Q: Which surface of the target, an ArdA-like antirestriction protein, does this antibody Fv cover?

Target: MTHIENDRDVLDVRDLIERYEALRSELDDLTDLLGELRGSGGDHQWEGDWFPVTLIRDSYFQDYAQEMAEDIGAISGDASWPKNHIDWESAAQELQIDYSSVEFDGTTYWYR

Starting design: VH: EVKLQESGPSLVKPSQTLSLTCSVTGDSFSLLVFSWIRQFPGNRLEYMGFVDYYGNTGYNPSLKSRISITRDTSKNQYYLDLNSVTTEDTAVYYCANSGAGYWGQGTTVTVSS VL: DIELTQSPATLSVTPGNSVSISCRASQSVIDPKGNRRLFWYQQKSHESPRLLIKYASELLSGIPSRFSGSGSGTDFTLSINSVETEDLAVYFCQQNVKNFRTFGGGTKLEIK

Backbone model:
Amino acid sequence: MTHIENDRDVLDVRDLIERYEALRSELDDLTDLLGELRGSGGDHQWEGDWFPVTLIRDSYFQDYAQEMAEDIGAISGDASWPKNHIDWESAAQELQIDYSSVEFDGTTYWYR
Amino acid sequence: EVKLQESGPSLVKPSQTLSLTCSVTGDSFSLLVFSWIRQFPGNRLEYMGFVDYYGNTGYNPSLKSRISITRDTSKNQYYLDLNSVTTEDTAVYYCANSGAGYWGQGTTVTVSS
Amino acid sequence: DIELTQSPATLSVTPGNSVSISCRASQSVIDPKGNRRLFWYQQKSHESPRLLIKYASELLSGIPSRFSGSGSGTDFTLSINSVETEDLAVYFCQQNVKNFRTFGGGTKLEIK
């Protein structure tokens, strides 16, 4: 993330231009992301449209599925057996049916 | 075995609020997302929205000003409220868990004066 | 939003023959991970819909192997080899690649 700091007695305009271009690029990326998300969700509104609240990184989605299974009581008890024999990749893929995807900064995120 | 059952009035007058209940029995841990889907005369299906186990919601934007989906975890029940109904809201209403493929039997709602 | 156009609206077939049902999307239903986010449902008279095929081609457990799905991008096909009388139903495609799920208009399969 690029920040503008004004703590020097002499500024190089080329640095200011570079910072400006970085901020514009970040704003463009966020604008694209928010445009893809606009209209989804039901818990949060911005500018009169619904937006989803949570984006889940693809690389975390399998861990997320396990956490959710524990939260809802689908996996009971404290013992690791037989939890460590569950095909979590398949379980997460089934859960993911209810999710849509979006790209942000080269990364896939899941939301609903 | 999980069972979803819709209940509520079969006749609602225009401008009123349609309120339906989805009751869930059986193994509830397989039901992470609870959806409402309706089927109009002529078979067209419309996804209305969902509520998840955590209470997060997502709605069809075409229903934005009229729809609310809520839950009562103590009763294992899920609710649909659709405000300001018209005859265009006449349909069979289903609750479903789309990820697990479980659907209720549906309840027919007619909007008529 | 993504429109799904199914064709034909109605099919009439003699048991033992094969049929194909087309679903065309107004834009690609391939997610950033390459998954084909296209699903097929069967609805028999006086019943609720039943999911047959997920991810364009993956049959759910208990679905007869005479059903198959194929396609990519915007064009998808549900095939039923050697149709049986119990296959009398309306068939729907559904997509969830973006923020809002939509269904095709349905194809009625009649057995003659």

A: With each chain numbered sequentially, it covers helical stretches at target Met68 to Ile72 and Gln93 to Asp98, a strand from Ser100 to Glu103, and loops around Gly41 and Arg112. All structures and effects here come from computational prediction, with no experimental confirmation.

Q: The first candidate is heavy L32V/Y54N. Leu32 packs against target Met68, Ile72 and Leu95, while Tyr54 touches Met68 and hydrogen-bonds to Asp71. What happens?

A: Predicted affinity holds steady, so the starting design remains the parent sequence. Val32 keeps Met68 and Leu95, and Asn54 makes no lasting contact. Heavy Tyr53 picks up Met68, perhaps compensating.

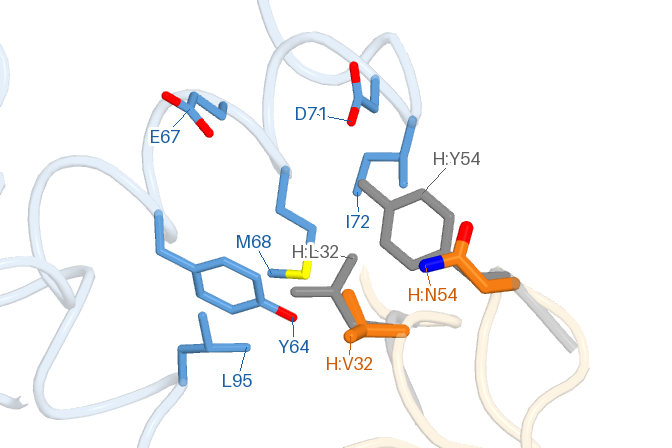
Heavy L32V/Y54N near target Met68, Asp71 and Leu95, with old side chains gray, new ones orange and target residues blue. Here and below, any dashes link polar atoms that lie close in one sampled model; the text follows the consensus of the predictions, so the two can differ.

Q: What about light R101N? Arg101 forms a salt bridge and a hydrogen bond with target Asp98.

A: It ranks about the same and is not kept. Asn101 has no steady contact, suggesting the salt bridge contributes little overall.

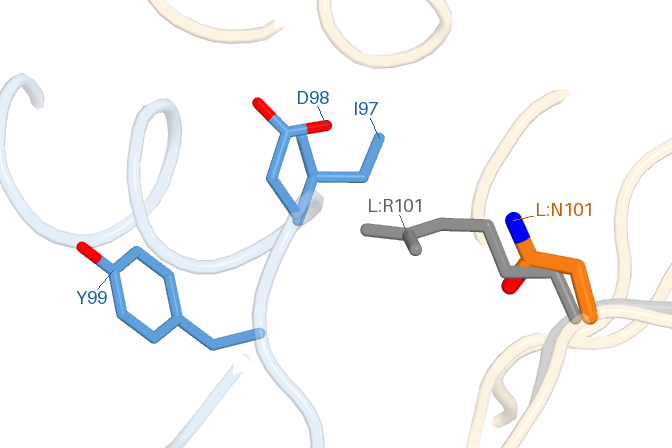
Light R101N beside target Ile97, Asp98 and Tyr99.

Q: Heavy F29Y comes with light K98N. Phe29 rests on target Ile72 and Ala74; Lys98 pairs with Glu36 and bonds through its backbone to Ser100.

A: The ranking barely moves, and the parent sequence stands. Tyr29 loses its packing and Asn98 retains only the backbone bond, so neither lost interaction seems essential.

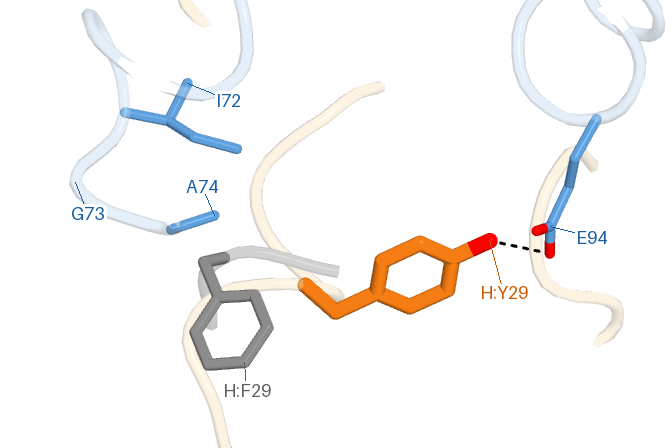
Heavy F29Y near target Ile72, Gly73 and Ala74.

Q: And heavy Y54W with light P32A? Tyr54 contacts target Met68 and Asp71, and Pro32 lies against Ser101 and Glu103.

A: Predicted affinity is essentially unchanged, so neither carries forward. Trp54 touches only Met68. Ala32 packs on Glu103 and Thr108 and, having the backbone NH that proline lacks, bonds to Ser101. Gains and losses may cancel.

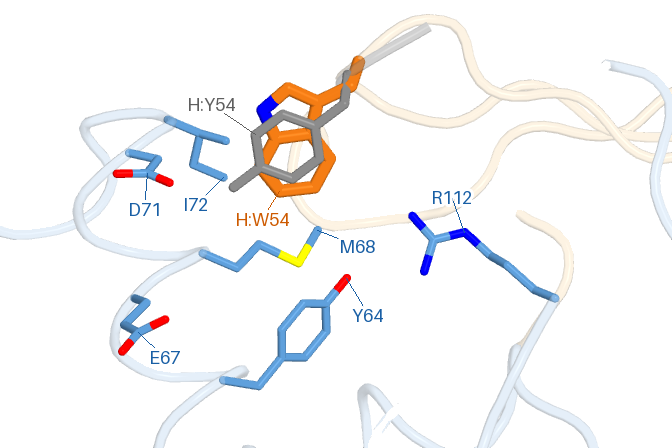
Heavy Y54W near target Met68 and Asp71.

Q: How does light R101Y fare, with a ring replacing the arginine paired to target Asp98?

A: It ties with the parent sequence, which stays. Tyr101 only grazes Ile97 and Asp98, again implying that this charge is optional.

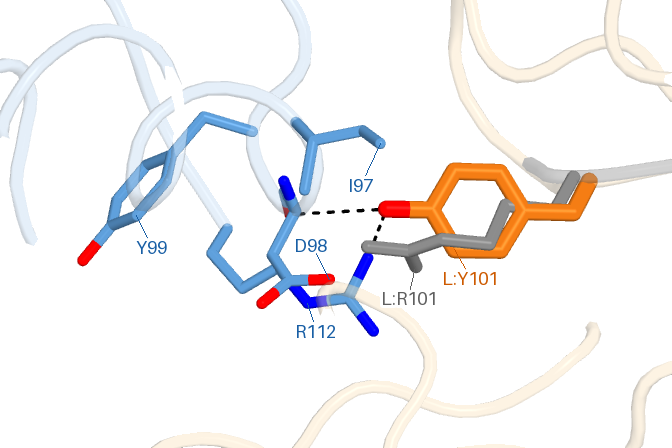
Light R101Y beside target Ile97 and Asp98.

Q: Consider heavy Y54F/G99F. Tyr54 hydrogen-bonds to target Asp71, and Gly99's backbone bonds to Asp98.

A: No clear difference emerges, and both are set aside. Phe54 packs on Met68 and Ile72, and Phe99 on Glu94 and Ile97. The added packing may merely offset the two lost hydrogen bonds.

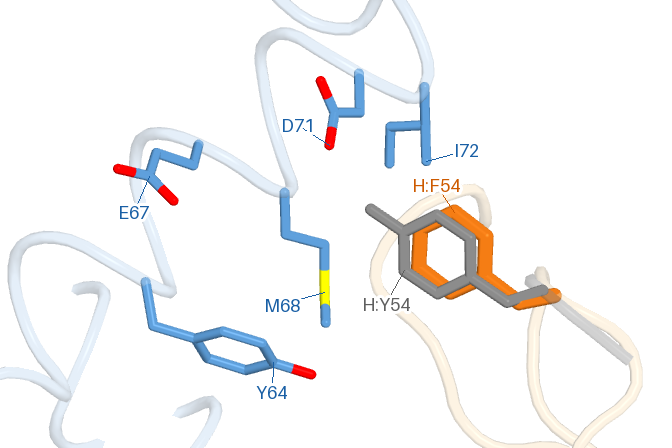
Heavy Y54F near target Met68, Asp71 and Ile72.

Q: Heavy Gly58 hardly reaches target Gly41 and Gly42. What does G58Q do?

A: Predicted affinity stays level, leaving the parent sequence in place. Gln58 meets Gly41, but heavy Leu32 slips off Met68 and Ile72, possibly canceling any benefit.

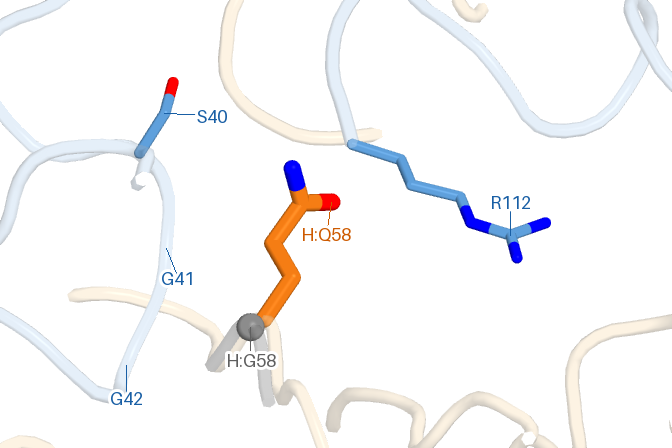
Heavy G58Q beside target Ser40, Gly41 and Gly42.

Q: Heavy Y54G removes the ring contacting target Met68 and Asp71, while light E58L replaces a glutamate that brushes Gln93. The result?

A: This candidate ranks much the same and is dropped. Neither new residue holds a contact. With four replacements tolerated, albeit each alongside another mutation, heavy Tyr54 looks dispensable.

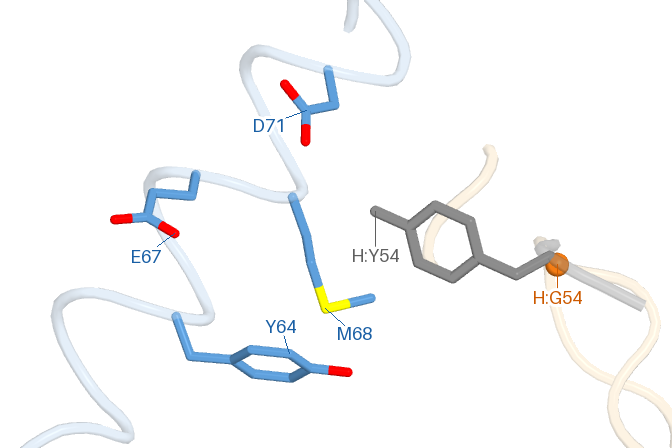
Heavy Y54G near target Met68 and Asp71.

Q: What of heavy Y53F with light K98R? Tyr53 packs against target Asp71 and Ile72; Lys98 contacts Glu36 and Ser100.

A: The parent sequence stays, as predicted affinity hardly shifts. Phe53 keeps the packing and Arg98 keeps the salt bridge, though not the Ser100 bond. The chemistry is probably too similar to matter.

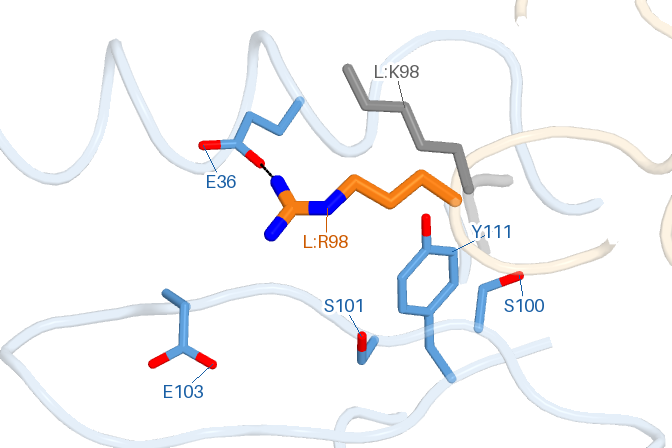
Light K98R near target Glu36 and Ser100.

Q: Take heavy G99V with light D31N. Gly99 bonds to target Asp98, and Asp31 skims Ser101 and Trp110.

A: They rank alongside the parent sequence without replacing it. Val99 exchanges the hydrogen bond for packing on Glu94 and Leu95, apparently an even trade, and Asn31 remains peripheral.

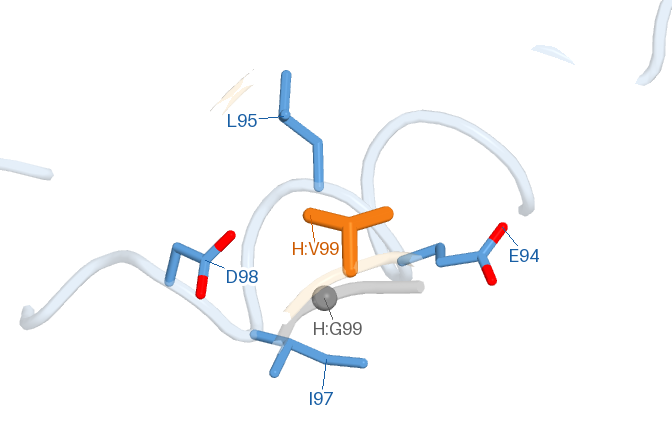
Heavy G99V near target Glu94, Leu95 and Asp98.

Q: In light K33S/N99L, Lys33 starts out paired with target Asp58 and resting on Trp110. Asn99 hydrogen-bonds to Ser40 and touches Tyr111.

A: The outcome is neutral, and neither is retained. Ser33 scarcely reaches the target, while Leu99 makes just a backbone bond to Ser100. The contacts do not explain why the losses cost so little.

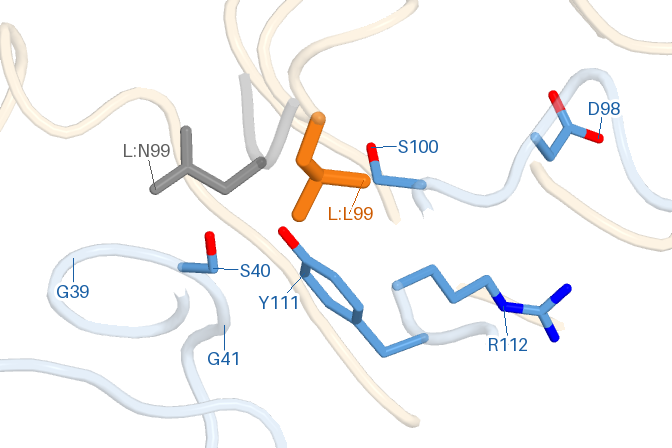
Light N99L near target Ser40, Ser100 and Tyr111.

Q: Heavy L32H replaces the leucine lying on target Met68, Ile72 and Leu95. What follows?

A: Predicted affinity rises, and this becomes the parent sequence. His32 packs against Glu94, Leu95 and Asp98 and hydrogen-bonds to Asp98, which loses its bonds to heavy Ser98 and Gly99. Heavy Leu31 takes over Met68 and adds Ala69. Histidine likely suits this spot because, unlike leucine or valine, it can donate a hydrogen bond to the acids while its neighbor covers the hydrophobic patch.

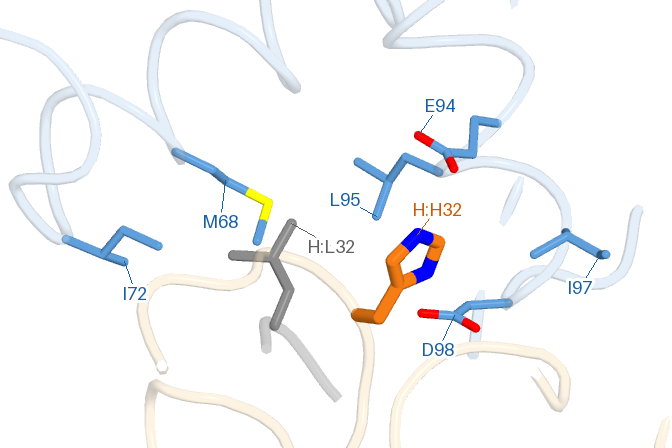
Heavy L32H among target Met68, Glu94, Leu95 and Asp98.

Q: What about heavy S98E with light P32Y? Ser98 now has no stable contact, and Pro32 touches target Ser101, Glu103 and Thr108.

A: The pair ranks higher, and both join the parent sequence. Tyr32 lies along Ser101, Val102 and Glu103, hydrogen-bonding to Glu36 and, through its backbone, to Ser101. Light Lys98 loses its bridge to Glu36, while heavy His32 gains a bond to Glu94. Tyrosine's reach is a plausible cause, since alanine also made the backbone bond without a gain. Glu98 makes no steady contact, but an indirect contribution cannot be excluded.

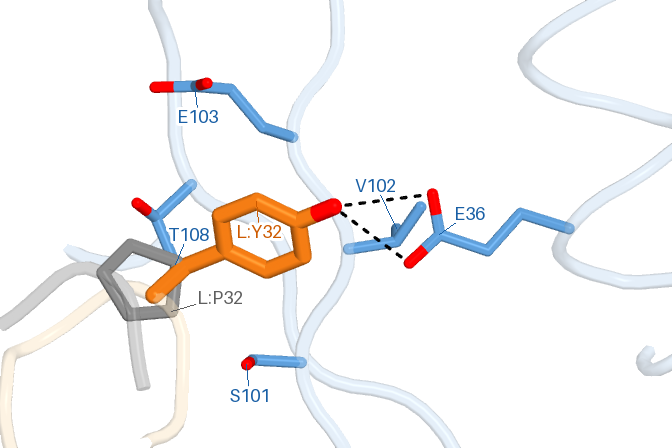
Light P32Y beside target Glu36, Ser101, Val102 and Glu103.

Q: Heavy N56F/G58S alters residues that only brush the target, Asn56 at Asp43 and Gly58 at Gly41 and Gly42. How does it compare?

A: It comes out even, so the parent sequence is unchanged. Phe56 packs on Asp43 and Val53, and Ser58 on Gly41. These contacts may be too superficial to help.

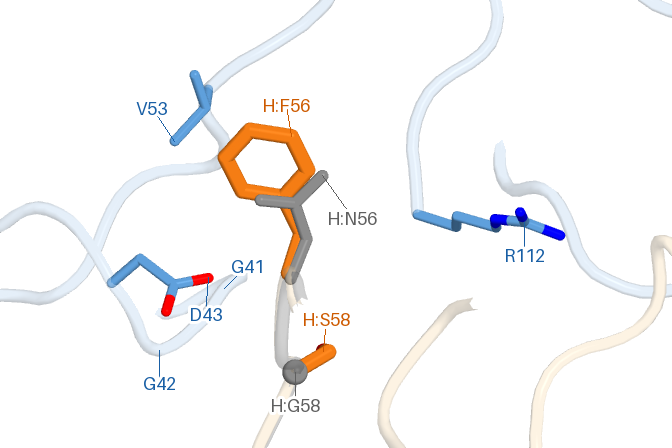
Heavy N56F/G58S near target Gly41, Asp43 and Val53.

Q: And heavy G58L with light N99P? Gly58 skims target Gly41 and Gly42; Asn99 now touches Ser40 and bonds through its backbone to Ser100.

A: Both carry forward, because predicted affinity rises. Leu58 covers Ser40 and Gly41, and Pro99 nestles against Ser40, Ser100, Tyr111 and Arg112. Light Asn96 now bonds to Ser100, and light Lys54 and Tyr55 pack on Ile97. Leucine may fit the target loop better than glutamine or serine, and proline may stiffen its own loop, but their contributions cannot be separated.

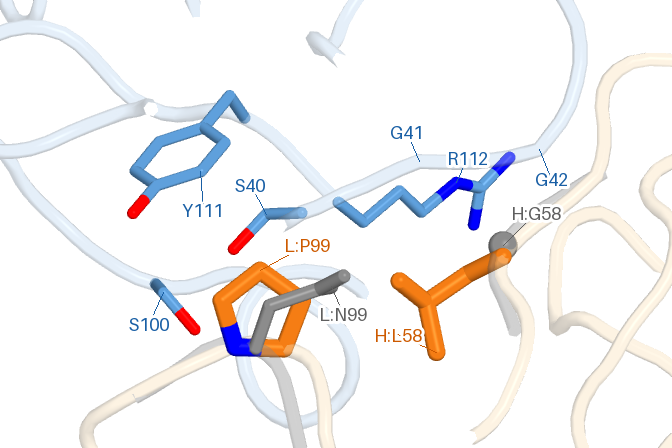
Heavy G58L and light N99P around target Ser40, Gly41, Tyr111 and Arg112.

Q: Light Arg37 hydrogen-bonds to the backbone of target Gln96, Ile97 and Tyr99. What does R37I do?

A: Predicted affinity falls, and the parent sequence keeps arginine. Ile37 makes no steady contact, light Lys54 and Tyr55 leave Ile97, and light Val97 loses a backbone bond to Ser100. Arginine probably anchors this region by donating to several carbonyls at a helix end, which isoleucine's side chain cannot do.

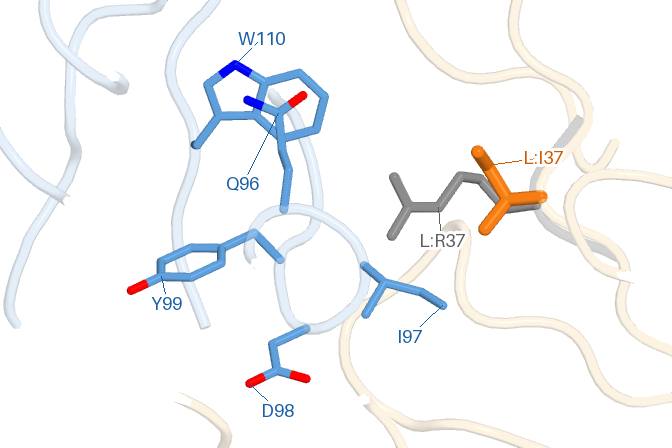
Light R37I near target Gln96, Ile97 and Tyr99.

Q: Which design is best overall?

A: The one carrying heavy L32H/G58L/S98E and light P32Y/N99P. It ranks far higher than the start, with a confidently predicted interface.

Final design: VH: EVKLQESGPSLVKPSQTLSLTCSVTGDSFSLHVFSWIRQFPGNRLEYMGFVDYYGNTLYNPSLKSRISITRDTSKNQYYLDLNSVTTEDTAVYYCANEGAGYWGQGTTVTVSS VL: DIELTQSPATLSVTPGNSVSISCRASQSVIDYKGNRRLFWYQQKSHESPRLLIKYASELLSGIPSRFSGSGSGTDFTLSINSVETEDLAVYFCQQNVKPFRTFGGGTKLEIK

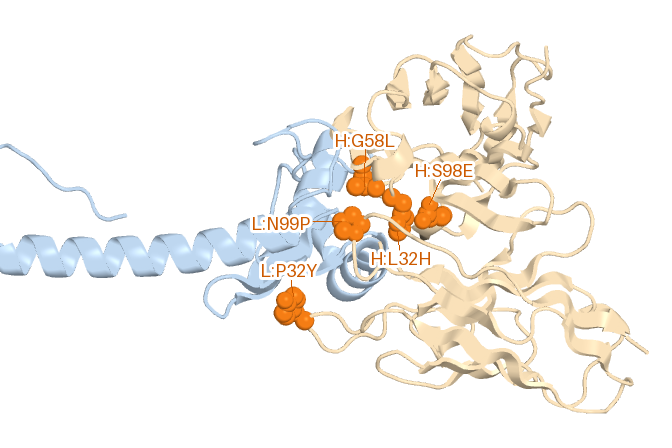
The final complex, with the target pale blue, the binder pale orange and mutated side chains as orange spheres.

Q: What does this target want from a binder?

A: The predictions favor arginine at light 37 for the backbone of target Gln96, Ile97 and Tyr99, and histidine at heavy 32 for Glu94 and Asp98, with heavy Leu31 covering the Met68 patch. These have the most direct support. Paired mutations also favor tyrosine at light 32, reaching target Glu36, and nonpolar packing around Ser40 from heavy Leu58 and light Pro99. Heavy Thr57 and Tyr59 bond to the target's Gly41 to Asp43 loop in both the starting and final designs, though neither is tested.

The predictions argue against replacing light Arg37 with a hydrophobic residue such as isoleucine. They show little reward for varying heavy 54 or adding bulk at heavy 99, and despite the acidic surface, the salt bridges from light 33, 98 and 101 appear optional.